Walking a nanobody across the face of a bacterial lipoyl-binding domain

The target is a lipoyl-binding domain-containing protein from Bacteria, a small domain of a family that typically carries its cofactor on a lysine, here probably Lys29 between Met28 and Met30. The binder is a nanobody, a single antibody domain that grips mainly through three loops, CDR1, CDR2 and CDR3. Structures and binding changes alike are computed by a model judging predicted interfaces; none is measured. Both chains are numbered sequentially from their first residue.

Target sequence: MPGVIVEVRVEPGQEVAKGDILLILEAMKMQNEIRAADAGVVSAVHVAAHDTVGGGDKLVEFAPAAAAEE

Starting nanobody sequence: QVQLQESGGGLVQAGGSLRLSCAASGNTFGINTMGWYRQAPGKEREFVASILEDGDPYYADSVKGRFTISRDNAKNTVYLQMNSLKPEDTAVYYCAVLQGASSSGYYFEFYWGQGTQVTVSS

Predicted complex (target, then binder):
């Protein structure tokens, strides 16, 4: 099922907290707030307003967490 | 990794009512819109209704005034109250959920239920 990017609210290098809005996606007839699952620093933004995207597409990437990994 | 469990389908006479439920479980953080689609034999799956996290609903024209969507965010459950059912409402009804935050990635996913049959006899 495709969605359409309405607005992107972050840019590379930006710090976000858990729950911050990254972008607005129109899908299922609604404007959905796509939010950060964890605090982090945005490393890449792969989409722009008006782009059509599918489920599973990467929209925003974060820099790896400072913790050793897991 | 959201699991959807649907219930409430069945056989009902025209003019009757049914209430569908769909509970989401697993990693439920970031669930945004929940909703219902349906598919009759030989037809494409079509939108029925959706409801945003804040309770704001949207309906297909064919069901406005007859169906009511609601959700219980504490239970991550969406409901579809179907009144004044017509034979043309006969279909498999699918729960759908958009999750806009994933612990493993920064993308969105759609999850679909297995479907529940609704049959409206004349």
């Amino acid at each position: 099922m495709p969605g359409v990017i309405v607005e992107v609210r972050v840019e590379p290098g930006q710090e976000v907290a858990k729950g911050d809005i990254l972008l607005i996606l129109e899908a299922m007839k609604m404007q959905n707030e796509i939010r950060a699952a964890d605090a982090g620093v945005v490393s890449a933004v792969h989409v722009a307003a008006h782009d059509t995207v599918g489920g599973g597409d990467k929209l925003v990437e974060f820099a790896p967490a400072a913790a050793a990994e897991e | 990794q959201v699991q959807l469990q649907e219930s409430g389908g069945g056989l009902v006479q025209a003019g009757g009512s049914l209430r569908l439920s769909c509970a989401a479980s697993g990693n439920t953080f970031g669930i945004n819109t929940m909703g219902w689609y349906r598919q009759a034999p030989g037809k494409e799956r079509e939108f029925v209704a959706s409801i945003l996290e804040d309770g704001d609903p949207y309906y297909a024209d064919s069901v406005k005034g007859r169906f009511t969507i609601s959700r219980d965010n504490a239970k991550n459950t969406v409901y579809l109250q179907m009144n004044s059912l017509k034979p043309e409402d006969t279909a498999v009804y699918y729960c759908a959920v958009l999750q806009g935050a994933s612990s493993s990635g920064y993308y969105f996913e759609f999850y679909w239920g297995q479907g529940t049959q609704v049959t409206v006899s004349s």

In the predicted starting complex, the nanobody lies across the target's methionine-rich face. From CDR1, Thr33 rests on target Met28 and Met30, while the binder's Asn32 meets the target's own Asn32. From CDR2, Ser50 hydrogen-bonds to the backbone of Met28, and Leu52 and Tyr58 cover Met30, with Tyr58 also against Lys29. CDR3 does the most: the backbone of Tyr106 pairs with Leu59 and Val60, Phe108 fills a patch formed by Leu25, Val53, Gly54, Gly55 and Leu59, and Phe110 covers Met1, Ala27 and Met28. This is the first baseline. Each design below mutates the current baseline and replaces it only if predicted binding improves.

1. The first design combines M34L + L98H + A101M. In the baseline, Met34 (CDR1) has a marginal contact with target Met28, Leu98 (CDR3) rests on target Asn32, and Ala101 (CDR3) grazes Arg35. The predicted effect is strongly negative, and the baseline stays. The model finds no placement it trusts, so there are no new contacts to read. Trading greasy Leu98 for polar histidine may contribute, but the three mutations cannot be separated.

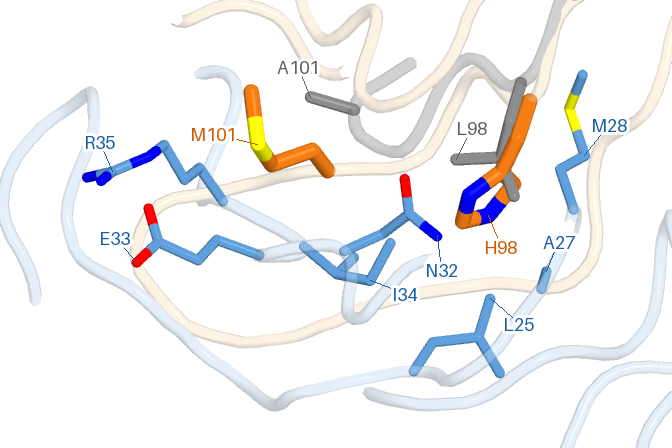
L98H and A101M laid onto the earlier design's pose, with the old side chains gray, the new ones orange and target residues including Asn32, Ile34 and Arg35 blue. In every panel, a dashed line is a polar contact in that particular model; the description keeps to bonds found in a majority of the models.

2. Next comes N32Q + F108R + F110Y. The binder's Asn32 touches target Asn32 and hydrogen-bonds to the backbone of Glu33; Phe108 and Phe110 fill the two hydrophobic patches described above. This design is a poorer predicted binder, so the baseline is kept. Again the pose is not reliable enough to show what the new residues do. A charged arginine is probably a poor replacement for Phe108 beside Leu25 and Val53, though the other two mutations may share the blame.

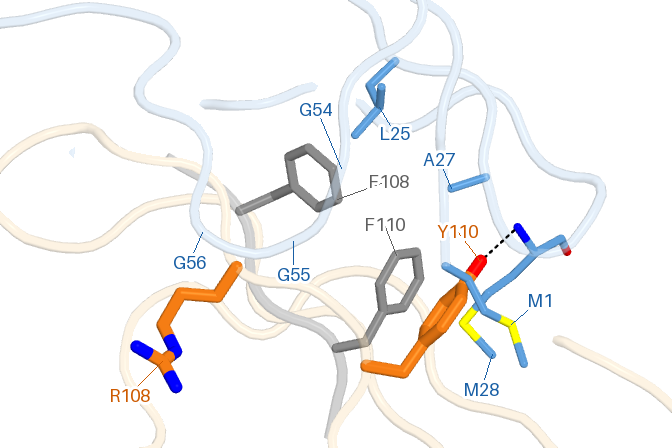
F108R and F110Y near target Met1, Leu25, Ala27, Met28 and Gly54 to Gly56.

3. G35N changes a single residue. Gly35, in CDR1, makes only slight contact with target Met28. The design is much less likely to bind, by the model, and is not carried forward. No dependable pose results. Since glycine has no side chain, the likely problem is bulk: asparagine needs space that this spot may not have.

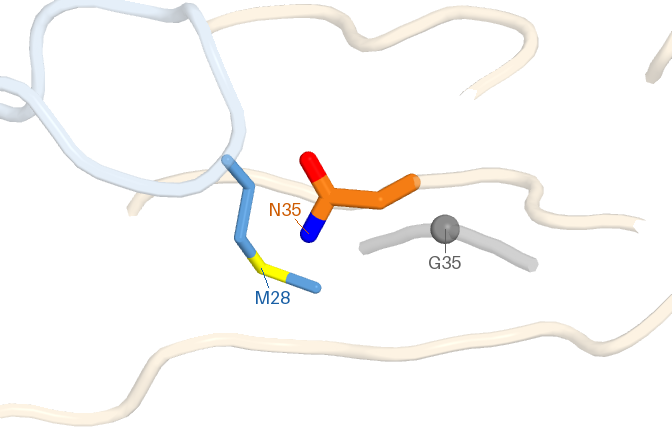
G35N beside target Met28.

4. The fourth design, A101L + S102I + Y106M, stays within CDR3. Ala101 grazes Arg35, Ser102 has no lasting contact, and Tyr106 lies on Val60 and Phe62 while its backbone pairs with Leu59 and Val60. Computed binding is essentially unchanged, so the baseline stays. Leu101 finds no stable partner, but Ile102 reaches Ala36, Ala37 and Phe62. Met106 keeps the backbone pairing and rests on Ile34, Leu59 and Val60, losing Phe62. The new greasy contacts may roughly offset what the tyrosine gave.

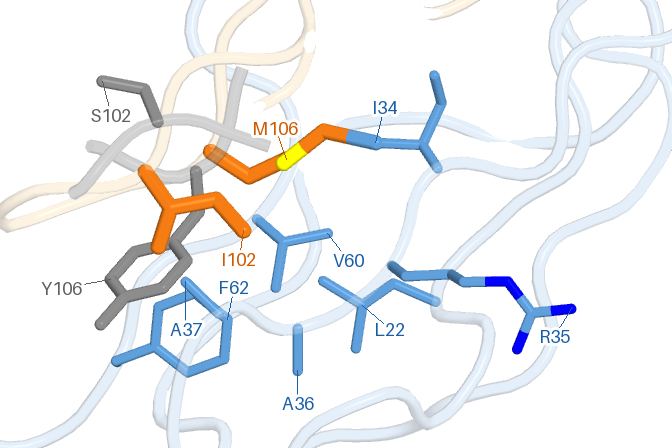
Y106M and S102I near target Leu22, Ile34, Ala36, Ala37, Val60 and Phe62.

5. Y58W + A101L + Y107H touches CDR2 and CDR3. Tyr58 covers Lys29 and Met30, Ala101 grazes Arg35, and Tyr107 lies along Gly56, Asp57 and Lys58. In silico, this design performs on a par with the baseline, which remains in place. Trp58 keeps both of the tyrosine's contacts and Leu101 now rests on Arg35, while His107 retains only Gly56. A gain at one position may be paying for a loss at another, histidine being smaller than tyrosine.

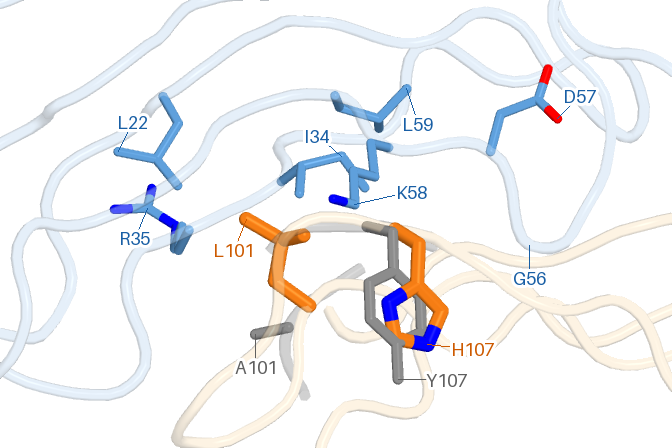
Y107H and A101L near target Arg35, Gly56, Asp57, Lys58 and Leu59.

6. In T33R + L98F + S103T, Thr33 starts out resting on Met28 and Met30 and hydrogen-bonding to target Asn32; Leu98 also rests on Asn32, and Ser103 has no lasting contact. The design badly underperforms the baseline in silico and is set aside. No trustworthy pose emerges. Arginine is large and charged where threonine sat between methionines, which is a plausible cause, but Phe98 and Thr103 changed too.

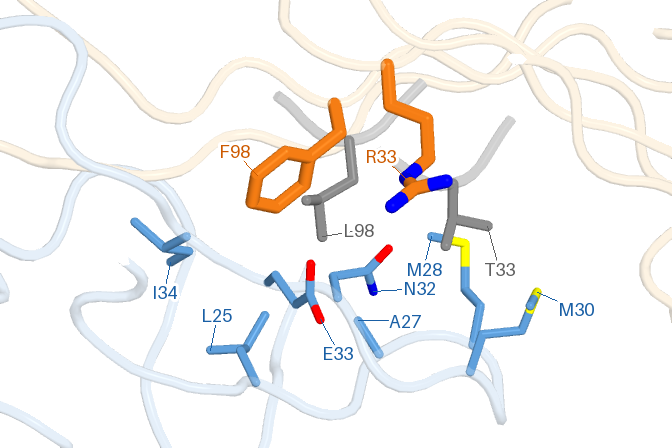
L98F and T33R near target Ala27, Met28, Met30, Asn32 and Ile34.

7. M34I + Y58K + S103G starts from a Met34 that only grazes Met28, a Tyr58 that covers Lys29 and Met30, and a Ser103 without a lasting partner. Computed binding goes down, and the baseline holds. This time the pose survives and the listed contacts hardly change: Ile34 still grazes Met28, Lys58 still lies on Lys29 and Met30, and Gly103 touches nothing lasting. One candidate reason is charge, since Lys58 places a positive group against the target's positive Lys29.

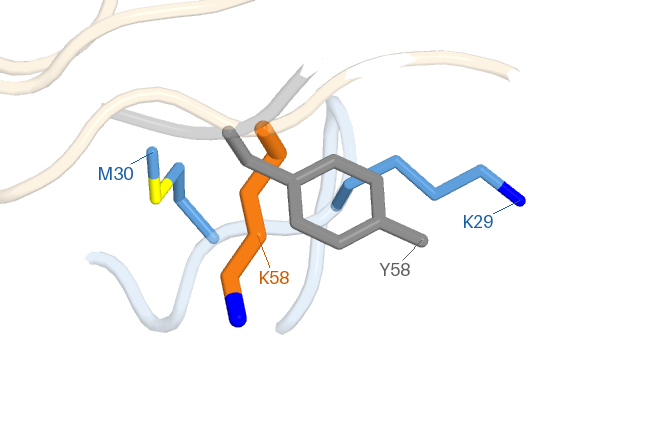
Y58K beside target Lys29 and Met30.

8. S103F tests one CDR3 position alone, replacing a serine with no lasting contact. The predicted effect is neutral, so the baseline does not change. Phe103 makes only slight contact with Asp38. Around it, Gly100 gains a backbone hydrogen bond with Arg35, Tyr106 touches Gly56 and Tyr107 touches Leu59, but Tyr106 loses its backbone bond with Leu59 and its contact with Phe62. Gains and losses seem to cancel.

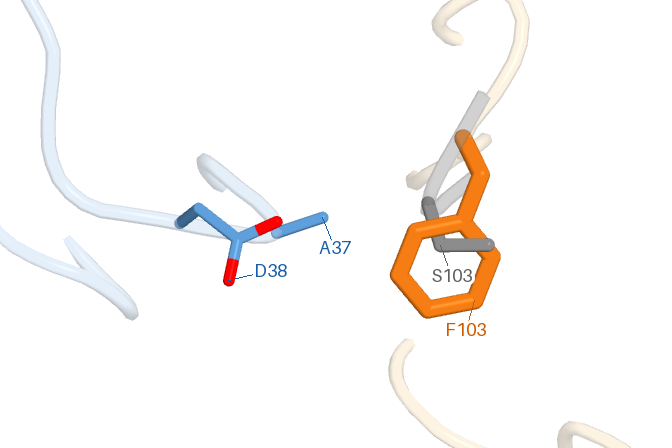
S103F near target Ala37 and Asp38.

9. G35E returns to the CDR1 glycine that grazes Met28. It is a far poorer predicted binder and is dropped. As with asparagine here, the pose cannot be trusted. Glutamate is charged and asparagine is not, so the feature they share, a side chain where glycine has none, is the simpler explanation.

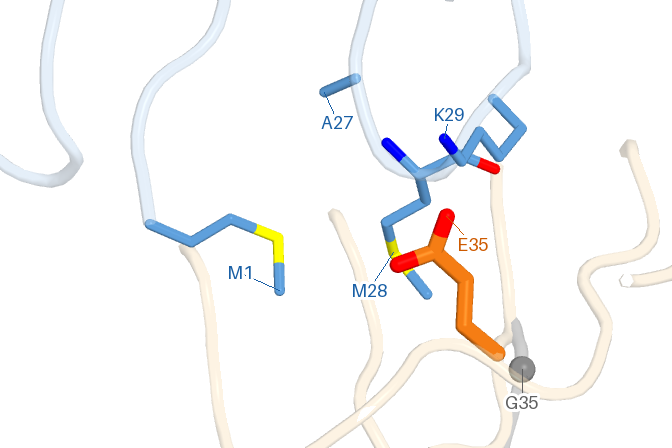
G35E laid onto the earlier design's pose, near target Met1, Ala27, Met28 and Lys29.

10. G100R changes a CDR3 glycine that has a marginal contact with Ile34. This design is less likely to bind, by the model, and the baseline stands. Arg100 does rest on Ile34, while Phe108 loses its contact with Leu59. A long, charged side chain probably gains little from a purely hydrophobic partner.

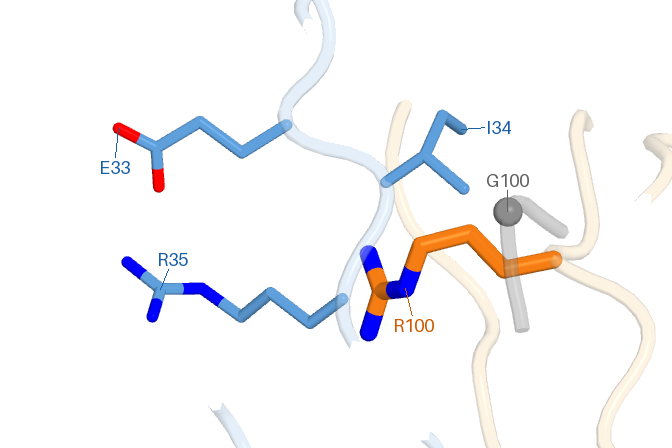
G100R near target Glu33, Ile34 and Arg35.

11. T33I + S103W + F108V combines a CDR1 change with two in CDR3. Thr33 rests on Met28 and Met30 and hydrogen-bonds to target Asn32, Ser103 has no lasting contact, and Phe108 fills the patch from Leu25 to Leu59. Predicted binding barely moves, and the baseline is retained. Ile33 keeps the methionines but loses the hydrogen bond; Trp103 finds nothing stable. Val108, being smaller, holds only Val53 and Leu59 from the old patch, though its backbone bonds with both Gly56 and Asp57. New contacts from Phe47, Asp56 and Ala96 to the methionines may compensate.

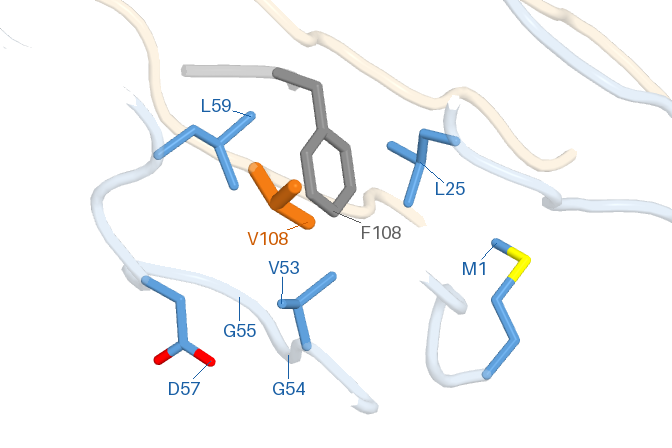
F108V near target Leu25, Val53, Gly54, Gly55, Asp57 and Leu59.

12. N32S + L52N + F110I alters all three loops. The binder's Asn32 touches target Asn32 and bonds to the backbone of Glu33, Leu52 rests on Met30, and Phe110 covers Met1, Ala27 and Met28. The design outperforms the baseline in silico and becomes the new baseline. Ser32 now hydrogen-bonds to target Asn32, Asn52 keeps Met30, and Ile110 keeps Met1 and Met28. The backbone of Gly100 also pairs with Arg35. Not everything improves: Phe108 loses Leu59, and binder Glu53 sits near the like-charged Glu33. The contacts don't show which mutation matters most.

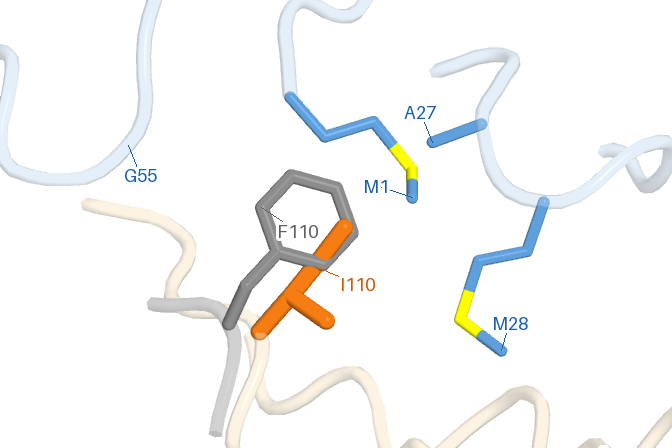
F110I near target Met1, Ala27, Met28 and Gly55.

13. Y58E + G100I + S103G builds on that baseline, where Tyr58 rests on Lys29, the backbone of Gly100 pairs with Arg35, and Ser103 grazes Ala37 and Asp38. Computed binding goes up, and this becomes the baseline. Glu58 lies on Met30, Ile100 rests on Ile34, and Gly103 touches nothing lasting. Leu98 gains Ala27 and Tyr106 gains Ile34, while Phe29 lets go of Lys18 and Ala37. Isoleucine against isoleucine is a natural hydrophobic match, but the gain belongs to the set of three.

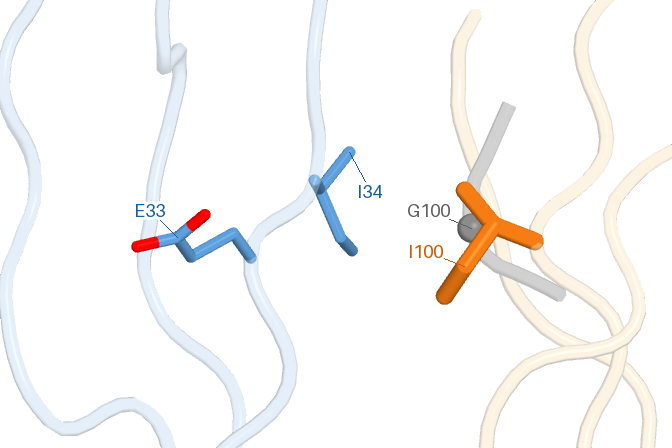
G100I near target Glu33 and Ile34.

14. S104R replaces a CDR3 serine that only grazes Lys58, Glu61 and Phe62. The predicted effect is positive, and the mutation is carried forward. The backbone of Arg104 now pairs with Phe62, and the residue rests on Pro64. The longer side chain probably helps by reaching target surface that serine could not.

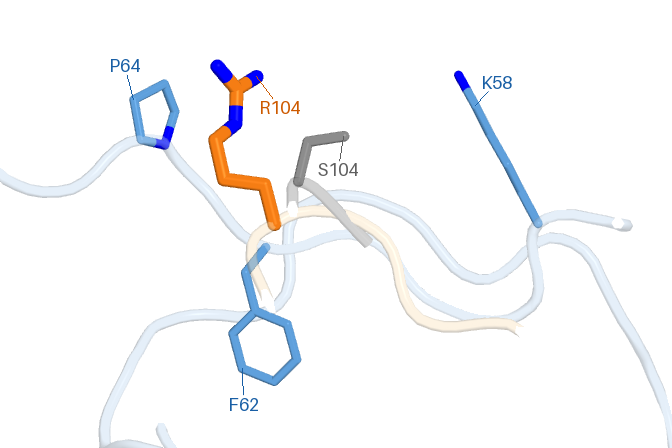
S104R near target Lys58, Phe62 and Pro64.

15. Y106H tests the center of CDR3 by itself. Tyr106 lies among Leu22, Ile34, Ala36 and Phe62, its side chain hydrogen-bonds to the backbone of Ala37, and its backbone pairs with Leu59 and Val60. The result is a poorer predicted binder, so the baseline keeps its tyrosine. His106 holds the same neighbors and the backbone pairing, but its side chain now bonds to the backbone of Arg35 instead. Histidine is smaller and more polar, which may suit this greasy pocket less well.

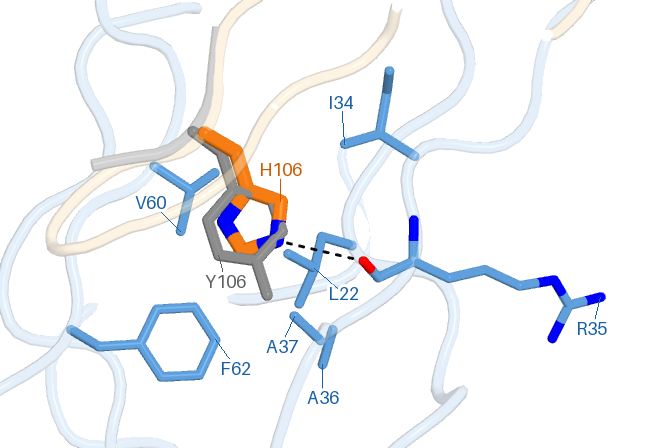
Y106H near target Leu22, Ile34, Arg35, Ala36, Ala37 and Phe62.

16. G105V fills in a CDR3 glycine that grazes Val60 and Glu61. By the model, the design is more likely to bind, and it becomes the baseline. Val105 rests on Lys58 and Glu61, and the neighboring Arg104 now forms a salt bridge with Glu61. The added side chain probably helps simply by covering surface that glycine left open.

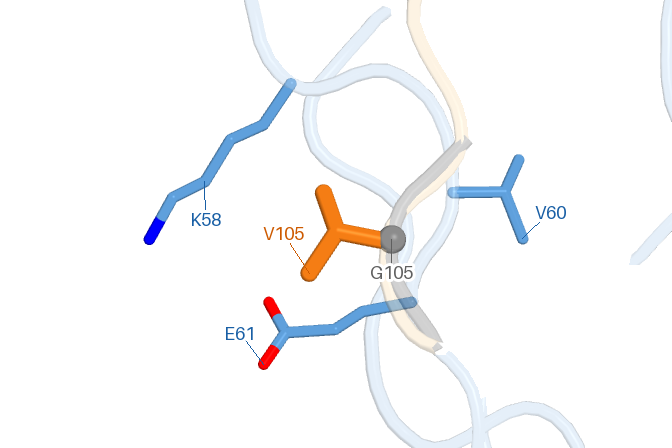
G105V near target Lys58, Val60 and Glu61.

17. L98F + Y106W + F108Y enlarges or decorates three CDR3 residues. Leu98 rests on Ala27 and Asn32, Tyr106 sits in its pocket, and Phe108 fills the patch around Leu25, Val53, Gly54 and Gly55. The design underperforms in silico, and the baseline stays. Yet Phe98 adds Leu25 and Ile34, Trp106 adds Arg35 and Ala37 at the cost of the side-chain hydrogen bond, and Tyr108 bonds to the backbone of Met1, Gly3 and Val53. Elsewhere, Ser50 loses Met30 and Glu109 loses its bond to Gly56. The contact changes don't clearly explain the drop.

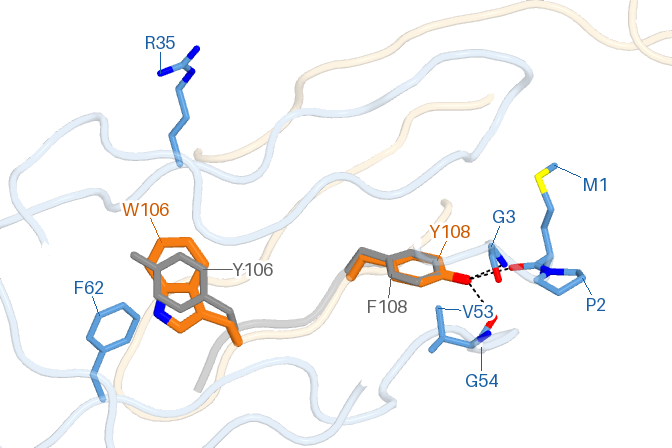
Y106W and F108Y near target Met1, Pro2, Gly3, Arg35, Val53 and Phe62.

18. E58D + V105T + I110D begins with Glu58 on Met30, Val105 on Lys58 and Glu61, and Ile110 on Met1. The predicted effect is strongly negative, and none of the three is kept. Asp58 only grazes Lys29 and Met30, Thr105 loses Glu61, and Asp110 stays on Met1 while hydrogen-bonding to its backbone. Tyr37 lets go of Met1 and Leu98 of Ala27. A charged aspartate in a hydrophobic spot is one likely cost, but no mutation here is isolated.

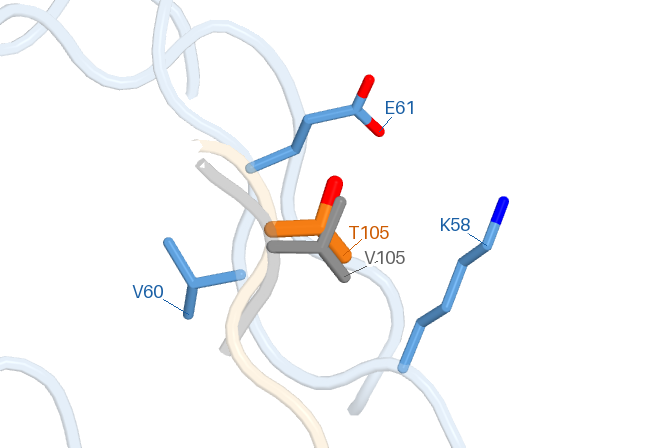
V105T near target Lys58, Val60 and Glu61.

19. I100A trims the CDR3 isoleucine that rests on Ile34. Computed binding goes down, and the isoleucine stays. Ala100 only grazes Ile34, while Leu98 loses Ala27 and Tyr106 loses Ile34. The smaller side chain probably leaves this hydrophobic contact underfilled.

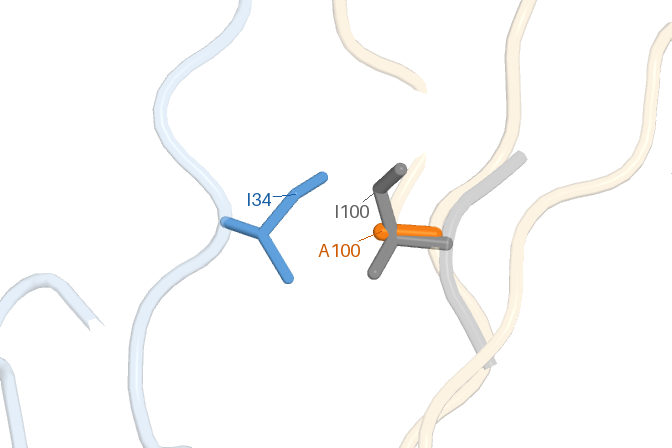
I100A beside target Ile34.

The best design overall is therefore the one that gained G105V. It carries N32S, L52N, Y58E, G100I, S103G, S104R, G105V and F110I, and its predicted improvement over the start is large.

Final nanobody sequence: QVQLQESGGGLVQAGGSLRLSCAASGNTFGISTMGWYRQAPGKEREFVASINEDGDPEYADSVKGRFTISRDNAKNTVYLQMNSLKPEDTAVYYCAVLQIASGRVYYFEIYWGQGTQVTVSS

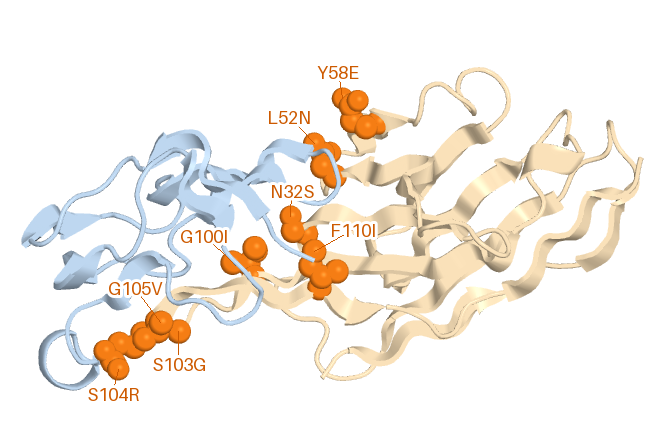
The whole final complex, with the target pale blue, the binder pale orange and the side chains that differ from the start shown as orange spheres.

What does this target want from a binder? The predictions favor a CDR3 that pairs with the target's backbone at Leu59, Val60 and Phe62 while sending well-sized hydrophobic side chains into the surface between. At 106, tyrosine is the best-supported choice: histidine alone is worse and tryptophan appears only in a weaker combination, although methionine passes without loss in another. At 100, isoleucine suits Ile34; alanine is too small, and arginine did poorly in the earlier background. Arginine at 104 and valine at 105 each help on their own, covering the edge around Lys58, Glu61 and Pro64, with arginine's charge answering Glu61.

Other lessons are softer because mutations came together. At 108, phenylalanine remains the safest filler near Val53; valine holds level in company, while arginine and tyrosine appear only in weaker designs. Position 110, facing Met1, seems to prefer isoleucine to aspartate. Leucine at 98 has not been bettered by histidine or phenylalanine. At 58, beside Lys29, glutamate arrives with a gain, whereas lysine and the shorter aspartate appear in losing sets. Position 103 looks permissive, since phenylalanine there changes nothing.

The clearest thing to avoid is any side chain at Gly35, where both substitutions alone are predicted to be very harmful. Beyond that, the predictions caution against placing charge on the hydrophobic patches and against counting contacts as if more always meant better.